# Substitutions in an antibody Fv against a Brevundimonas phage tail assembly protein

Target, the Brevundimonas phage tail assembly protein: MSDTELQSGDDEAPAFERGVDDNGRAWVKVPLQRPLQRADNKYDHVIVRAPLGSDYQGTSLSAIHQADYNALCVVIPRITEPVIHKQDLQRMPSDDLAMISGEVVAFLYTRAQRRQLGLTE

Starting Fv, with each chain numbered sequentially: VH: QVQLVQSGAEVKKPGASVKVSCKASGYTFTDYFIGWFRQAPGQGLEWIGDILLGLDIENYNEIFKGKATMTADTSTNTAYMELSSLRSEDTAVYYCSRHWFFRPPDYWGQGTLVTVSS VL: DIQMTQRPDSLSASVGDRVTMSCKSSQSLYSSFLRVYLLTWYQQKPGQPPKLLIYWASRRASGVPDRFSGSGSGTDFTFTISSLQPEDIATYYCQNYNIGSVTFGQGTKVEIK

All structures and effects on binding here come from computation, not from experiment.

## Trial 1: heavy W100Y

Heavy W100, in CDR-H3, rested against target E103. Binding was predicted to improve with W100Y, and this became the best design so far.

The tyrosine lay against target F16 and M99 and hydrogen bonded to both E103 and the M99 backbone. It probably suited this partly greasy, partly polar spot because it combined an aromatic ring with a hydroxyl.

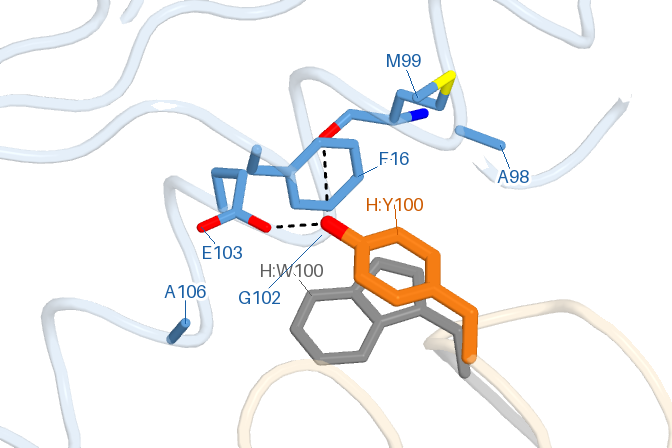
Heavy W100Y near target F16, M99 and E103, with the old side chain gray, the new one orange and target residues blue. In every panel, a dashed line is a polar contact in that particular model; the text goes by what most predictions agree on, which may be fewer bonds.

## Trial 2: heavy F101M and light R59T

Heavy F101 in CDR-H3 covered target G102 and A106, while light R59 in CDR-L2 formed a salt bridge with target D95. Honestly, the double mutant looked like a big step backward in the prediction, and it was dropped.

The complex could not be modelled reliably, so there were no new contacts to interpret. Losing a flat ring over small helix residues could have hurt, as could losing a charge pair, but the trial did not separate them.

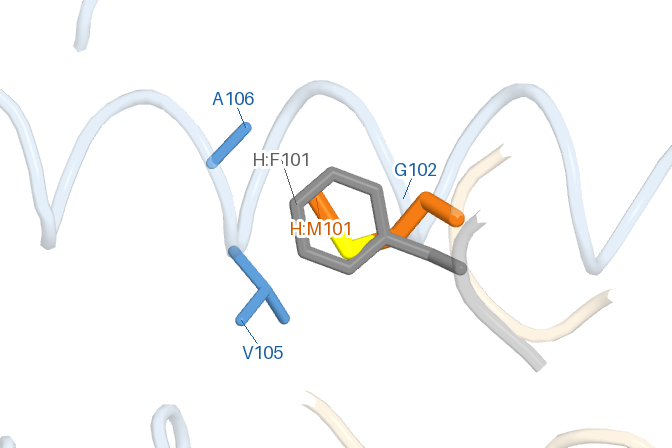
Heavy F101M beside target G102, V105 and A106.

## Trial 3: heavy R103G

Heavy R103 in CDR-H3 also formed a salt bridge with target D95. Predicted affinity with R103G fell far below that of the best design so far, and the substitution was discarded.

Glycine made no lasting contact, and the Fv shifted on the target. Heavy F101 picked up target V105, but heavy D31 lost its salt bridge to target R18. The arginine likely anchored the loop, and glycine's flexibility may have compounded the loss.

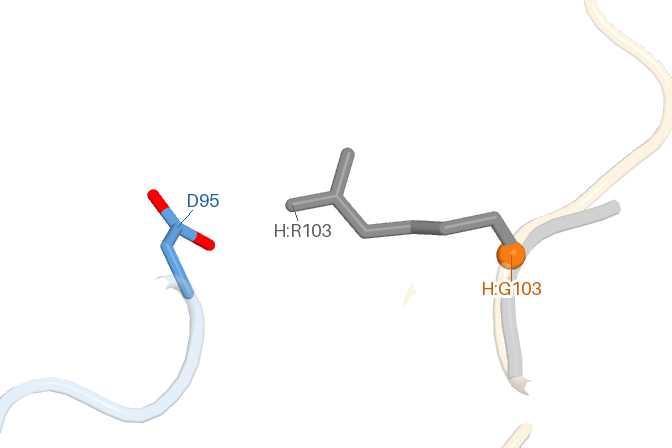
Heavy R103G near target D95.

## Trial 4: heavy Y107G and light R35T

Heavy Y107 in CDR-H3 had no consistent target contact at this stage. Light R35 in CDR-L1 hydrogen bonded to the backbone of target L89 and M92. The variant was modelled as a much worse binder than the best design so far and was not kept.

Heavy G107 made no contact either, and light T35 only grazed target S94. The Fv moved, gaining contacts that included a salt bridge from heavy E58 to target R111, while heavy I57 replaced heavy L55 against target A106. Threonine was probably too short to reach the backbone carbonyls near the end of that target helix, though the glycine could also have loosened CDR-H3.

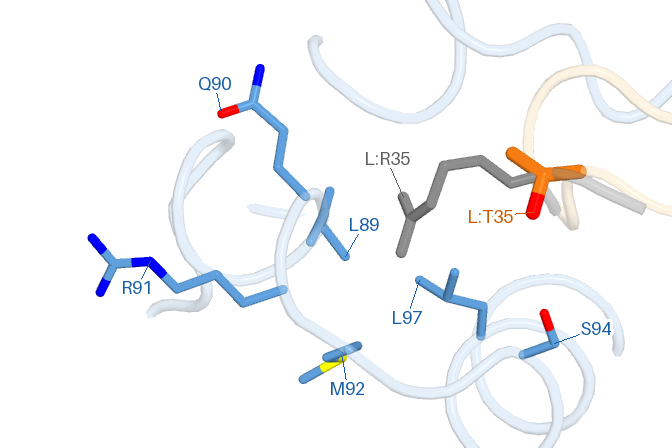
Light R35T near target L89, M92 and S94.

## Trial 5: heavy G54R

Heavy G54 in CDR-H2 had no regular contact with the target. With G54R applied, predicted binding was enhanced, and the substitution was carried forward.

The arginine formed a salt bridge with target E103 and lay against target R18, while heavy Y32 gained a hydrogen bond to the target P14 backbone. Putting two arginines close together carries an electrostatic cost, but the new charge pair apparently outweighed it.

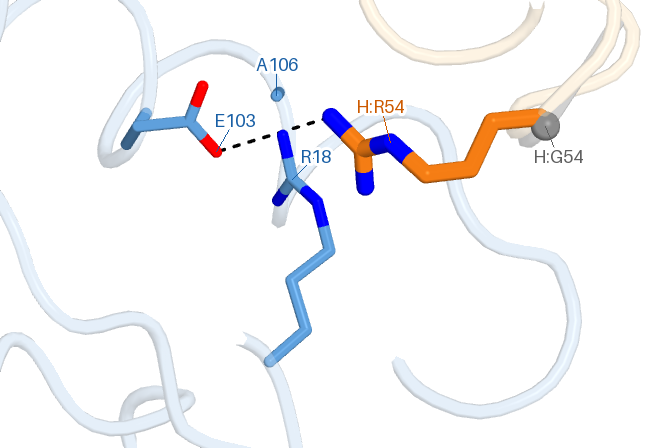
Heavy G54R with target R18, E103 and A106.

## Trial 6: light Y37N

Light Y37 sat in CDR-L1 without steadily touching the target. Following Y37N, computed binding was stronger, making this the best design so far.

The asparagine did not engage the target either, so the contacts did not explain the gain. An effect on loop shape is possible, but that is a guess.

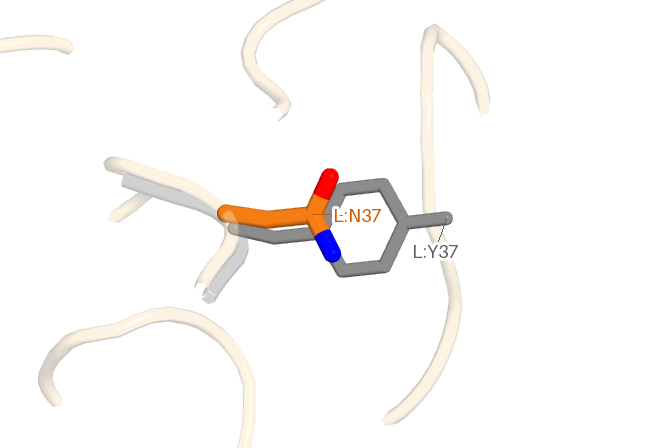
Light Y37N, with no target residue close enough to be drawn.

## Trial 7: heavy G26A and light I99L

Heavy G26 in CDR-H1 had no stable target contact, and light I99 in CDR-L3 just brushed target H65, V105 and Y109. Predicted binding held about level with the pair, and neither substitution was adopted.

Heavy A26 skimmed target A13, and light L99 settled against target H65 and Y109. These modest changes may have mattered little, or their effects may have cancelled.

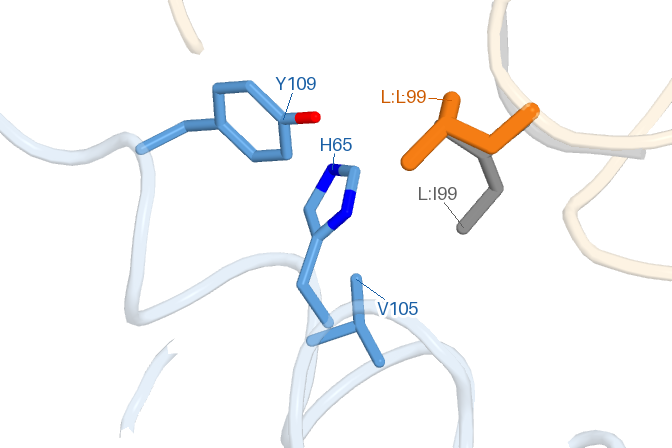
Light I99L among target H65, V105 and Y109.

## Trial 8: heavy R54S

Heavy R54 paired with target E103 and leaned on the like-charged target R18. Honestly, the R54S model looked like a step backward, so the arginine stayed.

Serine still touched R18 but could not form the salt bridge. The Fv shifted, with heavy D31 hydrogen bonding to the target F16 backbone and heavy I57 meeting target A106. Since arginine beat both glycine and serine, reaching E103 with a positive charge seemed to matter more than avoiding R18.

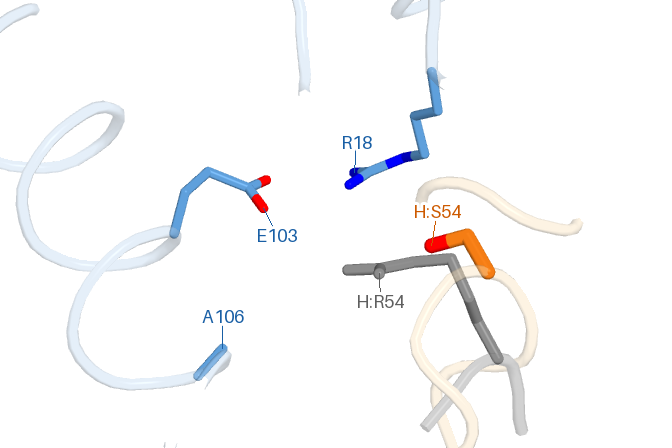
Heavy R54S with target R18, E103 and A106.

## Trial 9: heavy R98W and light F33V

Heavy R98, at the base of CDR-H3, made only glancing contact with target A13. Light F33 in CDR-L1 nestled among target Y69, L72, I76, L89, L97 and S101. Computed affinity dropped sharply against the best design so far, and both substitutions were rejected.

Heavy W98 rested on A13. Light V33 touched target A67, D68, Y69 and L72 but no longer reached I76, L89, L97 or S101. Valine likely underfilled this hydrophobic pocket between helices, although the bulky tryptophan might also have disturbed CDR-H3.

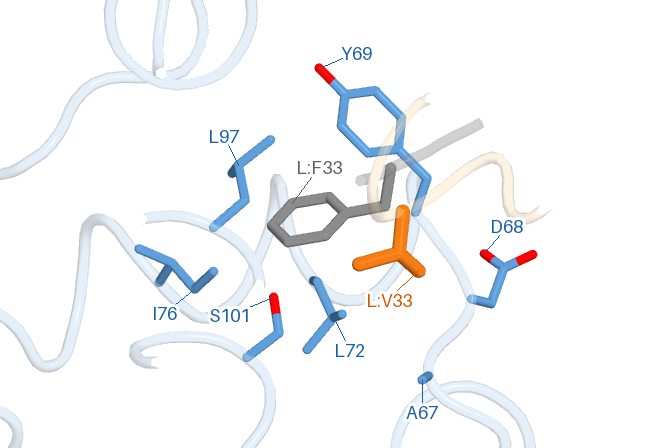
Light F33V near target Y69, L72, I76 and L97.

## Trial 10: light S32Y

Light S32 in CDR-L1 lightly touched target Y69. The S32Y variant was predicted to be a worse binder than the best design so far and was set aside.

The tyrosine made fuller contact with Y69, and heavy F101 and light I99 gained contacts with target V105 and H65, respectively. However, heavy Y32 lost target A13, heavy Y100 lost M99 and heavy F102 lost A98. The large ring may have bought local contact at the expense of the heavy chain's fit.

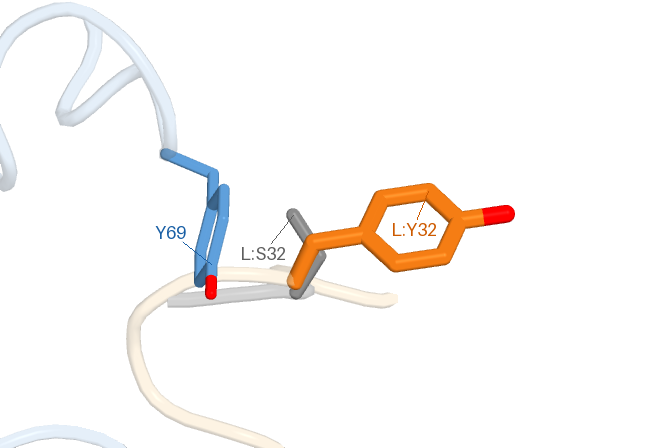
Light S32Y next to target Y69.

## Trial 11: heavy Y100D

Heavy Y100 lay against target F16 and M99 and hydrogen bonded to E103. With Y100D applied, modelled binding was greatly reduced, and the tyrosine was retained.

Aspartate scarcely reached M99, and heavy D31 lost contact with F16. The substitution removed the ring and the hydroxyl while placing a negative charge near E103, all of which probably worked against it.

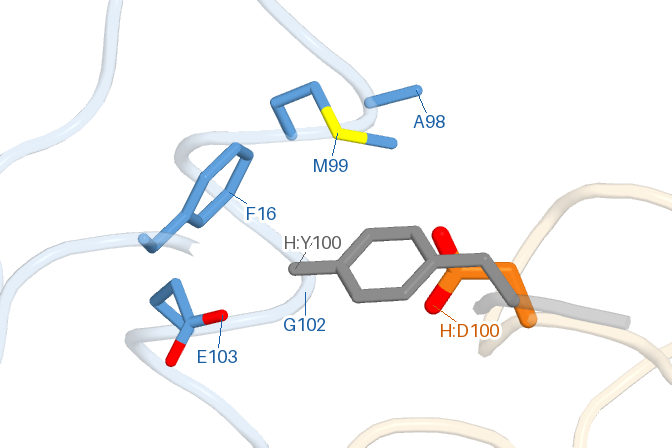
Heavy Y100D near target F16, M99 and E103.

## Trial 12: heavy L55V and heavy F102I

Heavy L55 in CDR-H2 touched target A106, and heavy F102 in CDR-H3 spread across target A67, A98, S101 and G102. Following these substitutions, predicted binding was much weaker, and neither was kept.

Heavy V55 contacted both A106 and Y109, but heavy I102 kept only A98, and light F33 lost target L89. The shrunken footprint at heavy 102 was the likelier cause, since a broad ring can cover small residues that isoleucine misses, but it was not tested alone.

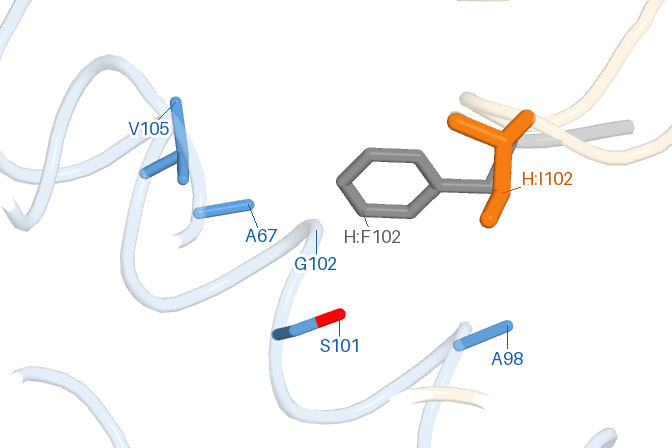
Heavy F102I over target A67, A98, S101 and G102.

## Trial 13: heavy I57Q and light S32E

Heavy I57 in CDR-H2 rested on target Y109, and light S32 made marginal contact with target Y69. Binding was computed to improve with the pair, which became the best design so far.

Heavy Q57 kept the Y109 contact, and light E32 lay more fully against Y69. Both side chains can put their methylenes against a ring while leaving a polar tip in water, which may have suited these spots. Neither could be credited alone, and the earlier tyrosine at light 32 suggested that more Y69 contact was not enough by itself.

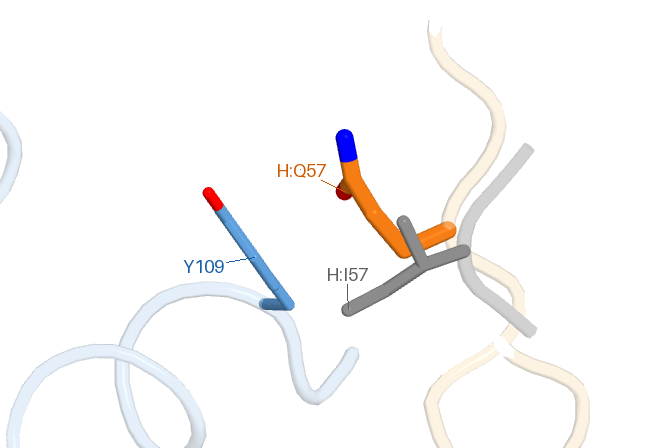
Heavy I57Q beside target Y109.

## Trial 14: heavy D31F and heavy Y100F

Heavy D31 in CDR-H1 formed a salt bridge with target R18, while heavy Y100 touched target F16 and M99 and hydrogen bonded to E103. Honestly, this mutant looked like a step down in predicted binding, and it was not carried forward.

Heavy F31 lay against target P14 and R18 without the charge pair, and heavy F100 kept only M99. Each substitution gave up a polar interaction, so either or both could have caused the decline.

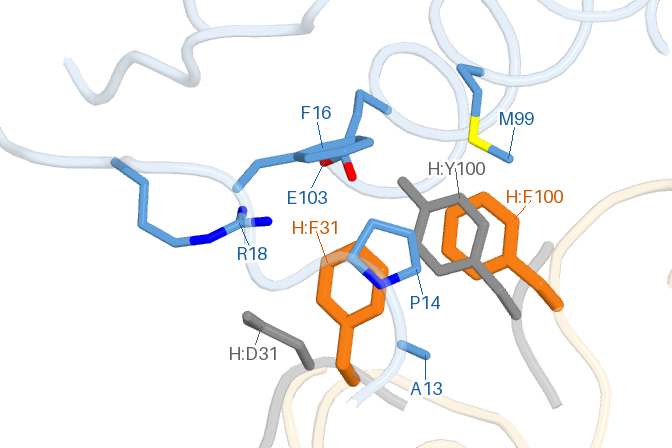
Heavy D31F and Y100F near target P14, F16, R18, M99 and E103.

## The best design overall

The design from trial 13 came out on top: VH: QVQLVQSGAEVKKPGASVKVSCKASGYTFTDYFIGWFRQAPGQGLEWIGDILLRLDQENYNEIFKGKATMTADTSTNTAYMELSSLRSEDTAVYYCSRHYFFRPPDYWGQGTLVTVSS VL: DIQMTQRPDSLSASVGDRVTMSCKSSQSLYSEFLRVNLLTWYQQKPGQPPKLLIYWASRRASGVPDRFSGSGSGTDFTFTISSLQPEDIATYYCQNYNIGSVTFGQGTKVEIK

It carried heavy G54R, I57Q and W100Y with light S32E and Y37N. It was predicted to bind far better than the starting Fv, and its interface was modelled with confidence.

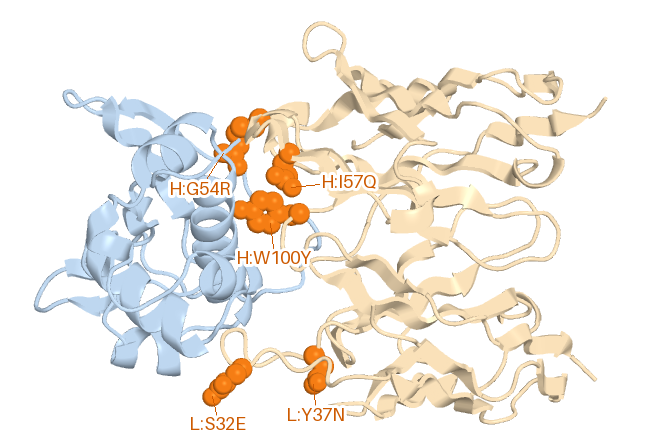
The whole final complex, with the target pale blue, the binder pale orange and side chains that differ from the start as orange spheres.

## What this target wants from a binder

The predictions favored aromatic rings on the target's helices: light F33 in the pocket lined by L72, I76, L89 and L97, and heavy F101 and F102 over the small residues from A98 to A106. Designs that replaced these rings fared much worse, though each also carried a second substitution. Light L34 and W56 added nearby contacts but were never varied.

The clearest single-substitution evidence favored heavy Y100 and R54 facing target E103, and heavy R103 facing target D95. With less certainty, the models supported keeping light R59 at D95, light R35 at the backbone from L89 to M92, and heavy D31 at R18. Long polar side chains at heavy 57 and light 32 were favored as a pair, and asparagine at light 37 helped for no visible reason.

The predictions argued against shrinking the aromatic contacts, shortening the interface arginines, putting an acid at heavy 100 or placing tyrosine at light 32. A new contact deserved weighing against whatever the rest of the interface lost.